Substitutions in a minibinder against a cyanobacterial DUF2949 protein

The target is a small DUF2949 domain-containing protein from Cyanophyceae, and the sequence used here may be one domain of it. Its binding site is a mostly helical surface with a nonpolar middle and polar margins, and the binder is an 87-residue helical miniprotein. The structures and outcomes described here all come from computation, and none is an experimental measurement.

Target sequence: MPSQRQKQLIEFLQTELAVSSEAIAMGLRKAGQTTNLLPMALWQYGLVSTEQLSQIFDWLEEFGPAAP

Starting binder: SKKSKELEKKMVYLFKILLKTLKFYAKQAGVLNEPEIKDFITKYTRILSQNKDFSKEDLKLIQSDFDTIFKLLFDVIAILEKQEENN

Predicted starting complex, target first:
């Protein structure tokens, strides 16, 4: 289940935000086991802008309905 | 005045994004109702819902609490990392 949401997020990053595969790979390495921290890792290391971070969280709230 | 207004807008926008980020991760971590986090989010949700110019007092609060919002955000991130480590 977590890997399906992770794959959907990665696809959004690549297709809608044009985040490079290299940047995503680095973000995943920094997020470690906690894949829902990928957006924060990308932002912390300058791989996405603050505006892109806002778009990521908008997407997660709209298309990530697996809220507890 | 116009330059000052532009800088204030950018500062407030960043703070809004950080608050959105804090709310998202606090919910994921199950700590949204912890008093410190709940009180901070409630306070700034009300202040930031205004669509008009912010008062000097509100701008001072936002500016002074940048360190606080980062602290709370990283505290919540550490909780999430601990939860995933145990799984």

On the target, Leu37, Met40, Trp43, Leu53, Phe57 and Leu60 form the nonpolar part of the site, with Thr34, Asn36, Gln44, Thr50, Glu51, Ser54 and Asp58 around them. The binder meets this surface with its first and third helices. Each variant is made from, and compared with, the best design so far, which I call the parent sequence.

We begin with Phe70Glu in the binder's third helix, where the phenylalanine rests against the target's Trp43. The variant scores below the parent sequence, and the model cannot place it reliably on the target. Glutamate probably makes a poor partner for the tryptophan, since it trades a broad nonpolar face for a charge that prefers water.

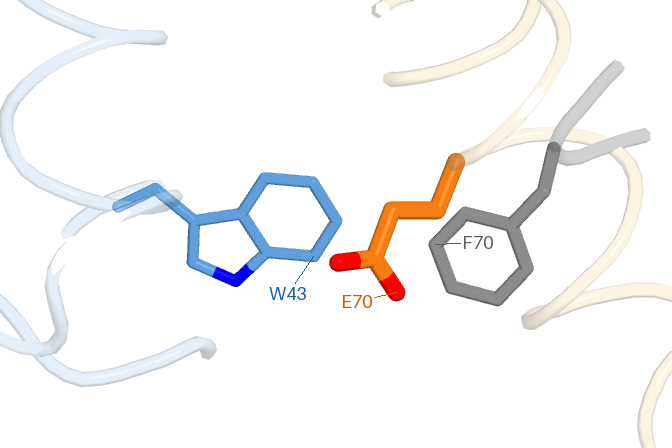
Phe70Glu beside target Trp43, with the old side chain in gray, the new one in orange and target residues in blue. Throughout, dashed lines are the polar contacts of just the one model drawn; the text counts only contacts that most of the models share.

Ile17Pro changes a first-helix residue that lies against the target's Thr50 and Ser54. It is predicted to weaken binding, and no dependable complex emerges. Proline lacks the amide hydrogen needed for helical hydrogen bonding, so it may distort the helix just where it crosses the target.

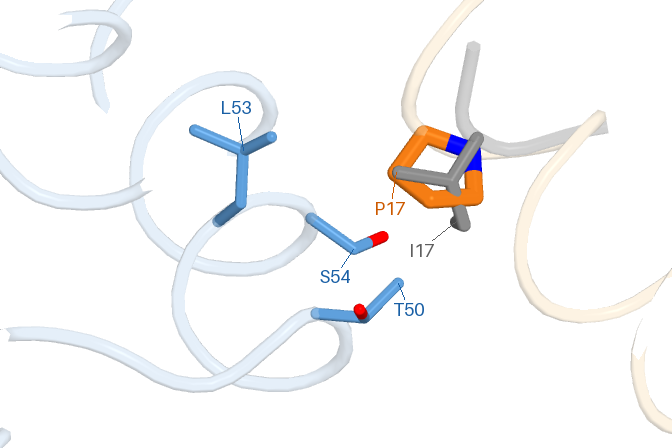
Ile17Pro with target Thr50, Leu53 and Ser54.

Leu73Ala shortens a third-helix side chain that touches the target's Met40. The calculation disfavors it and leaves the binding geometry uncertain. A methyl group presumably cannot fill the space that leucine occupies next to the methionine, although poorer packing within the binder could also contribute.

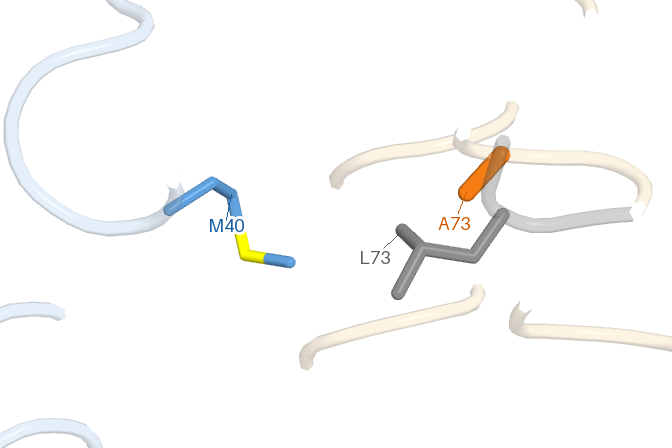
Leu73Ala next to target Met40.

Thr21Ala trims a first-helix residue that contacts both Met40 and Phe57 of the target. This variant scores above the parent sequence and takes its place. Ala21 touches only Phe57, but elsewhere the binder's Leu14 now reaches target Trp43 and its Leu80 reaches target Asn36. Removing a branched, hydroxyl-bearing side chain from a tight nonpolar spot likely lets the helices settle more comfortably, and alanine is also a better helix former.

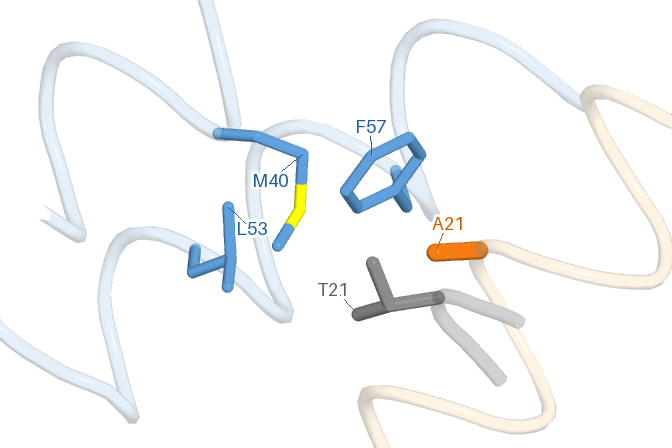
Thr21Ala with target Met40, Leu53 and Phe57.

With Ala21 in place, Phe24Glu/Tyr25Arg replaces neighboring aromatics in the first helix. Phe24 lies on the target's Phe57 and Leu60, while Tyr25 touches Phe57 and Asn36 and hydrogen bonds to the Asn36 backbone. The variant is expected to be a much weaker binder, with no reliable docking. Putting charges in place of rings over a nonpolar patch is a plausible cause, but the blame cannot be divided between the substitutions.

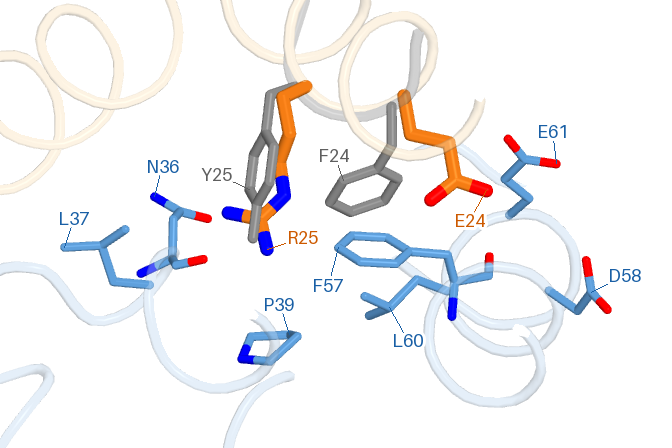
Phe24Glu/Tyr25Arg overlaid on the parent complex, with target residues including Asn36, Leu37, Phe57 and Leu60.

Phe24Glu/Glu81Asp again replaces the ring that covers target Phe57 and Leu60, and also shortens a third-helix glutamate that touches target Thr34. It scores below the parent sequence. Glu24 lies against the target's Leu60 and Glu61 and has no contact with Phe57; Asp81 still meets Thr34, and the binder's Phe74 picks up target Leu37. Lost aromatic packing and the approach of like charges could explain the decline, though Asp81 may share in it.

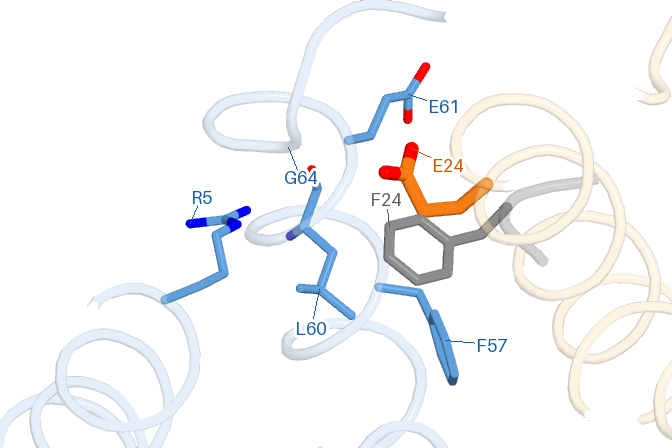
Phe24Glu with nearby target residues, including Phe57, Leu60 and Glu61.

Leu14Phe/Ile17Glu alters successive turns of the first helix, where Leu14 touches target Trp43 and Ile17 now sits against Thr50, Leu53 and Ser54. By the model, this variant is far less likely to bind, and its position on the target is unresolved. The phenylalanine may crowd Trp43, or the glutamate may be costly to bury beside Leu53, and this pairing cannot tell us which matters.

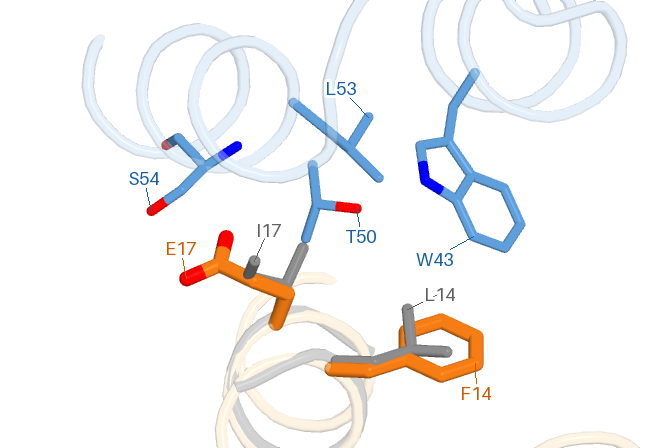
Leu14Phe/Ile17Glu overlaid on the parent complex, with target Trp43, Thr50, Leu53 and Ser54.

Ile17Tyr puts an aromatic ring where isoleucine meets the target's Thr50, Leu53 and Ser54. The calculation strongly disfavors it and yields no trustworthy arrangement of the chains. The helices seem to run too close together here to accommodate a large, rigid side chain.

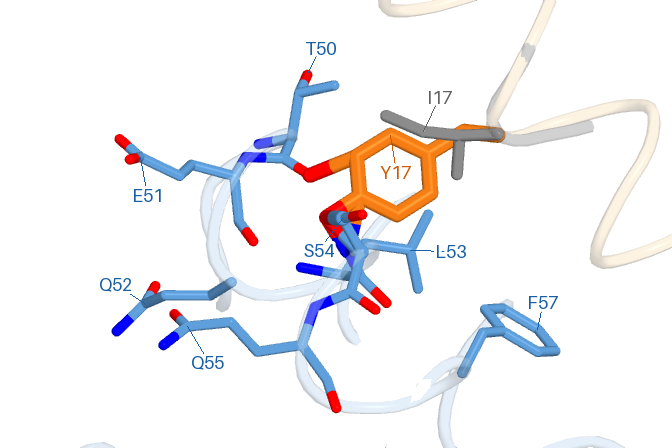
Ile17Tyr beside the target helix bearing Thr50, Leu53, Ser54 and Phe57.

Glu81Gln removes the charge from the binder residue next to target Thr34 while preserving its length. It scores about level with the parent sequence, which is retained. Gln81 touches Thr34 and also Leu37, while the binder's Leu73 and Leu80 lose their contacts with target Met40 and Asn36, respectively. The charge at this edge of the interface appears to matter little.

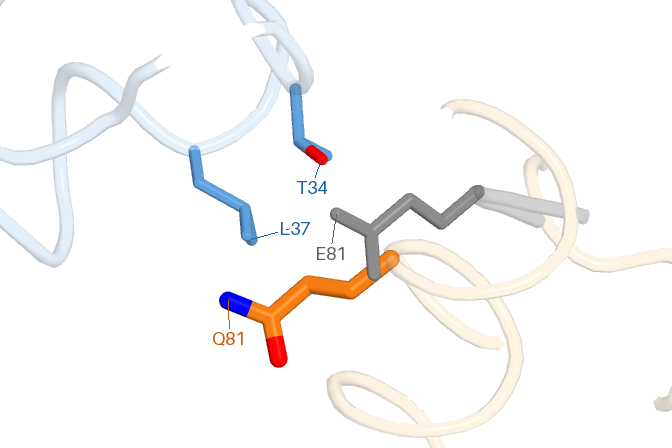
Glu81Gln with target Thr34 and Leu37.

Lys20Asn replaces a first-helix lysine that hydrogen bonds to target Ser54, lies across Phe57 and forms a salt bridge with Asp58. The substitution is predicted to weaken binding greatly, and the model finds no convincing complex. Asparagine is short and neutral, so it probably supplies neither the hydrocarbon stem that covers the ring nor a charged tip to pair with the aspartate.

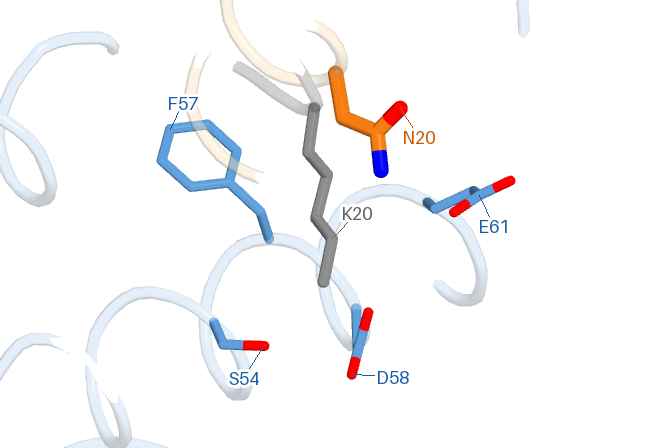
Lys20Asn with target Ser54, Phe57, Asp58 and Glu61.

Ala21Leu/Phe24Leu changes binder residues that both rest on target Phe57, with Phe24 also covering Leu60. The variant scores far below the parent sequence and cannot be docked with confidence. Both positions remain nonpolar, which suggests a problem of shape. Leucine may be too large at 21, an inadequate substitute for the flat ring at 24, or both.

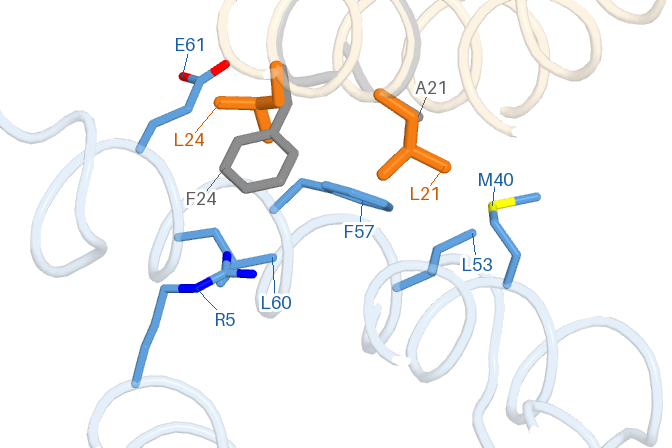
Ala21Leu/Phe24Leu overlaid on the parent complex, with target residues including Met40, Leu53, Phe57 and Leu60.

Ile17Lys brings a long, positively charged side chain to the position facing target Thr50, Leu53 and Ser54. This is expected to be a much weaker binder, and its placement is unreliable. Although the target's Glu51 is nearby, the likely cost of confining a lysine between the helices seems to outweigh any attraction.

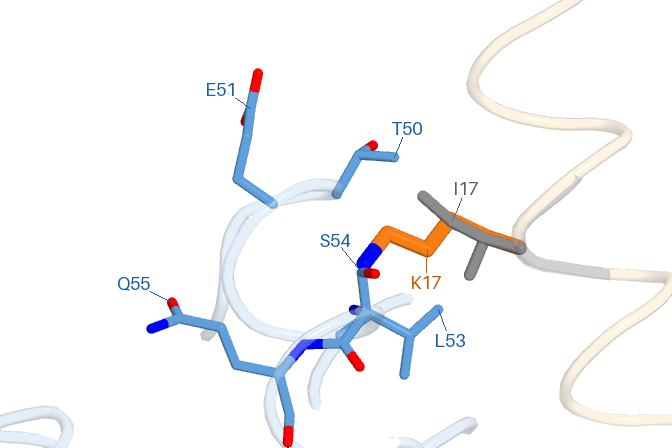
Ile17Lys overlaid on the parent complex, with target residues including Thr50, Glu51, Leu53 and Ser54.

Ala21Lys introduces the same side chain one turn along, where the alanine touches target Phe57. It is heavily disfavored by the calculation, again without a well-defined complex. Lysine would have to bring both bulk and charge into a nonpolar spot where even threonine scores below alanine.

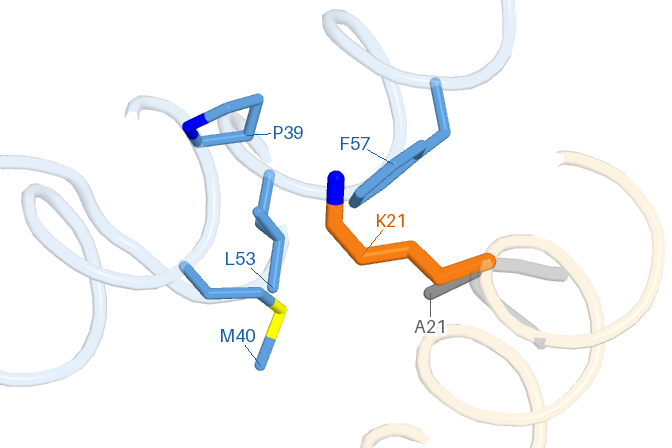
Ala21Lys overlaid on the parent complex, with target Pro39, Met40, Leu53 and Phe57.

Ile17Thr keeps a branched side chain against target Thr50, Leu53 and Ser54, but makes it smaller and more polar. It is predicted to strengthen binding substantially, and the variant becomes the parent sequence. Thr17 touches the same target residues. The binder's Tyr13 gains a contact with Ser54, while Leu73 and Leu80 lose theirs with target Met40 and Asn36. A compact, uncharged residue may suit the close spacing and the hydroxyl-bearing neighbors, but no new hydrogen bond appears, and the contacts alone do not explain so large a gain.

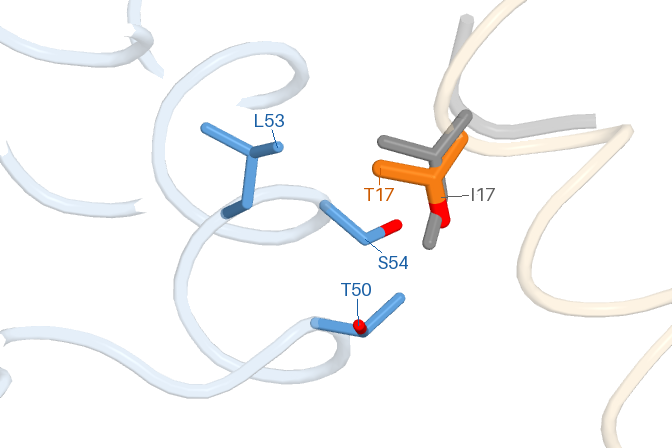
Ile17Thr with target Thr50, Leu53 and Ser54.

On the background of Thr17 and Ala21, Tyr13Leu/Ile77Met changes both contacting helices. Tyr13 lies against the target's Thr50, Glu51 and Ser54, and Ile77 against Leu37. By the model, the variant is more likely to bind, so both substitutions are carried forward. Leu13 keeps Thr50 and Glu51 but gives up Ser54, while Met77 spans Leu37 and Met40. The flexible methionine may fill this nonpolar patch better and the leucine may fit the edge more neatly, but neither is tested alone.

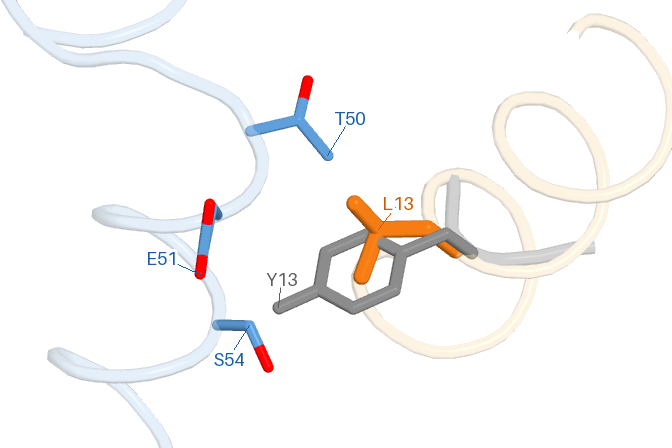
Tyr13Leu with target Thr50, Glu51 and Ser54.

Thr17Tyr/Ala21Met enlarges the binder residue facing target Thr50, Leu53 and Ser54 together with the one facing Phe57. It scores far below the new parent sequence, and no credible binding mode is found. Crowding between the helices is the likely reason. Since tyrosine at 17 already fares badly by itself, we learn little about the methionine.

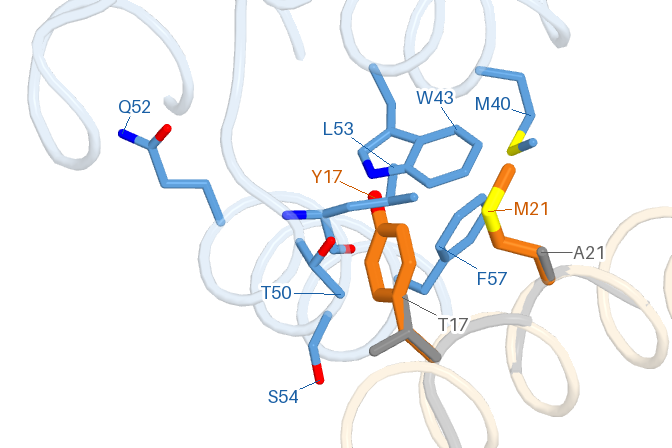
Thr17Tyr/Ala21Met overlaid on the parent complex, with target residues including Met40, Thr50, Leu53, Ser54 and Phe57.

Thr17Tyr/Phe24Val makes the same change opposite target Thr50, Leu53 and Ser54 while shrinking Phe24, which now touches target Pro65 as well as Phe57 and Leu60. The variant is expected to be a far weaker binder, with its orientation left in doubt. Valine probably uncovers part of the nonpolar patch without relieving the crowding at 17, although the tyrosine could account for the result alone.

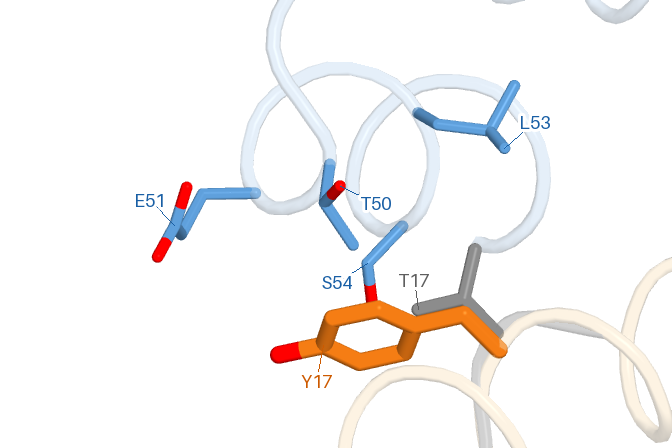
Thr17Tyr with target Thr50, Glu51, Leu53 and Ser54.

Leu73Phe/Glu84Asp changes the third helix, where Leu73 is again in contact with target Met40 and Glu84 touches Thr34. The calculation disfavors the pair. Phe73 still meets Met40, Asp84 hydrogen bonds to Thr34, and the binder's Lys23 forms a salt bridge with target Glu61. However, binder Met77 loses Met40, and binder Glu81 loses Thr34 and Leu37. The larger ring or the shorter acid may shift the helix, costing more in packing than the new polar interactions return.

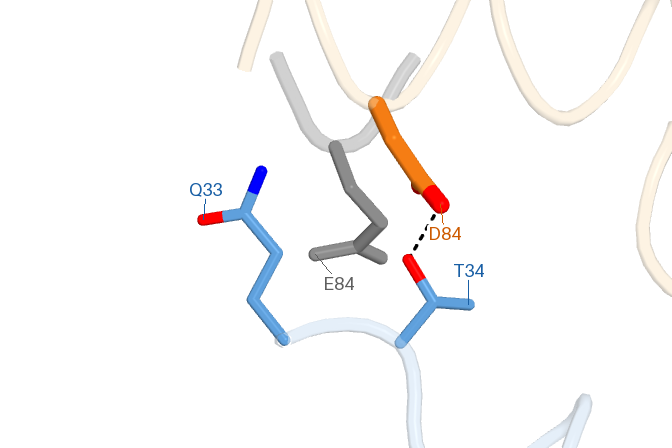
Glu84Asp with target Gln33 and Thr34.

Lys20Val puts a short nonpolar residue in place of the lysine that engages target Ser54, Phe57 and Asp58. It scores below the parent sequence. Val20 stays on Phe57, but the hydrogen bond and salt bridge are gone. The binder's Thr17 also loses target Thr50, while its Phe74 gains target Gln44. Taken with the asparagine variant, this suggests that covering the ring is only part of the lysine's job and that its charged tip matters too.

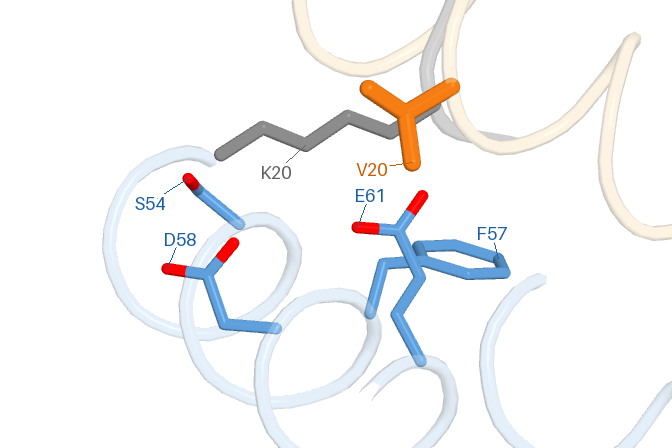
Lys20Val with target Ser54, Phe57, Asp58 and Glu61.

The best design overall is therefore Tyr13Leu/Ile17Thr/Thr21Ala/Ile77Met. It scores far above the starting binder, and its interface is modelled with confidence.

Final binder: SKKSKELEKKMVLLFKTLLKALKFYAKQAGVLNEPEIKDFITKYTRILSQNKDFSKEDLKLIQSDFDTIFKLLFDVMAILEKQEENN

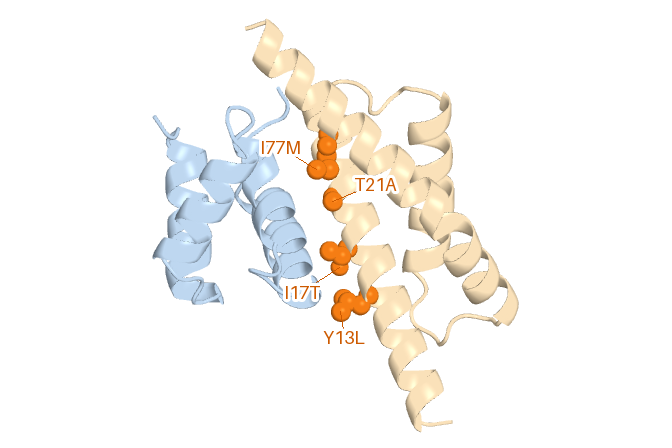
The final complex, with the target in pale blue, the binder in pale orange and side chains that differ from the start as orange spheres.

For this target, the predictions favor a first helix with small, uncharged residues where it passes closest: threonine at binder position 17, against target Thr50, Leu53 and Ser54, and alanine at 21, against Phe57. Longer side chains surround them. Binder Lys20 crosses Phe57 to reach Ser54 and Asp58, Phe24 covers Phe57, Leu60 and Pro65, and Tyr25 lies over Leu37, Met40 and Phe57 while hydrogen bonding to the Asn36 backbone. The case for these aromatics rests on their contacts and on paired substitutions only.

The rest of the modelled interface is mostly nonpolar, with binder Phe70 and Leu14 on target Trp43 and binder Leu73 on Met40. Met77, over target Leu37 and Met40, is favored jointly with Leu13 at the Thr50 edge, while binder position 81 accepts glutamate or glutamine. The calculations argue against bulk or charge at binder positions 17 and 21, proline at 17, short neutral replacements for Lys20, and giving up the nonpolar side chains at 70 and 73 for a charged or very small one.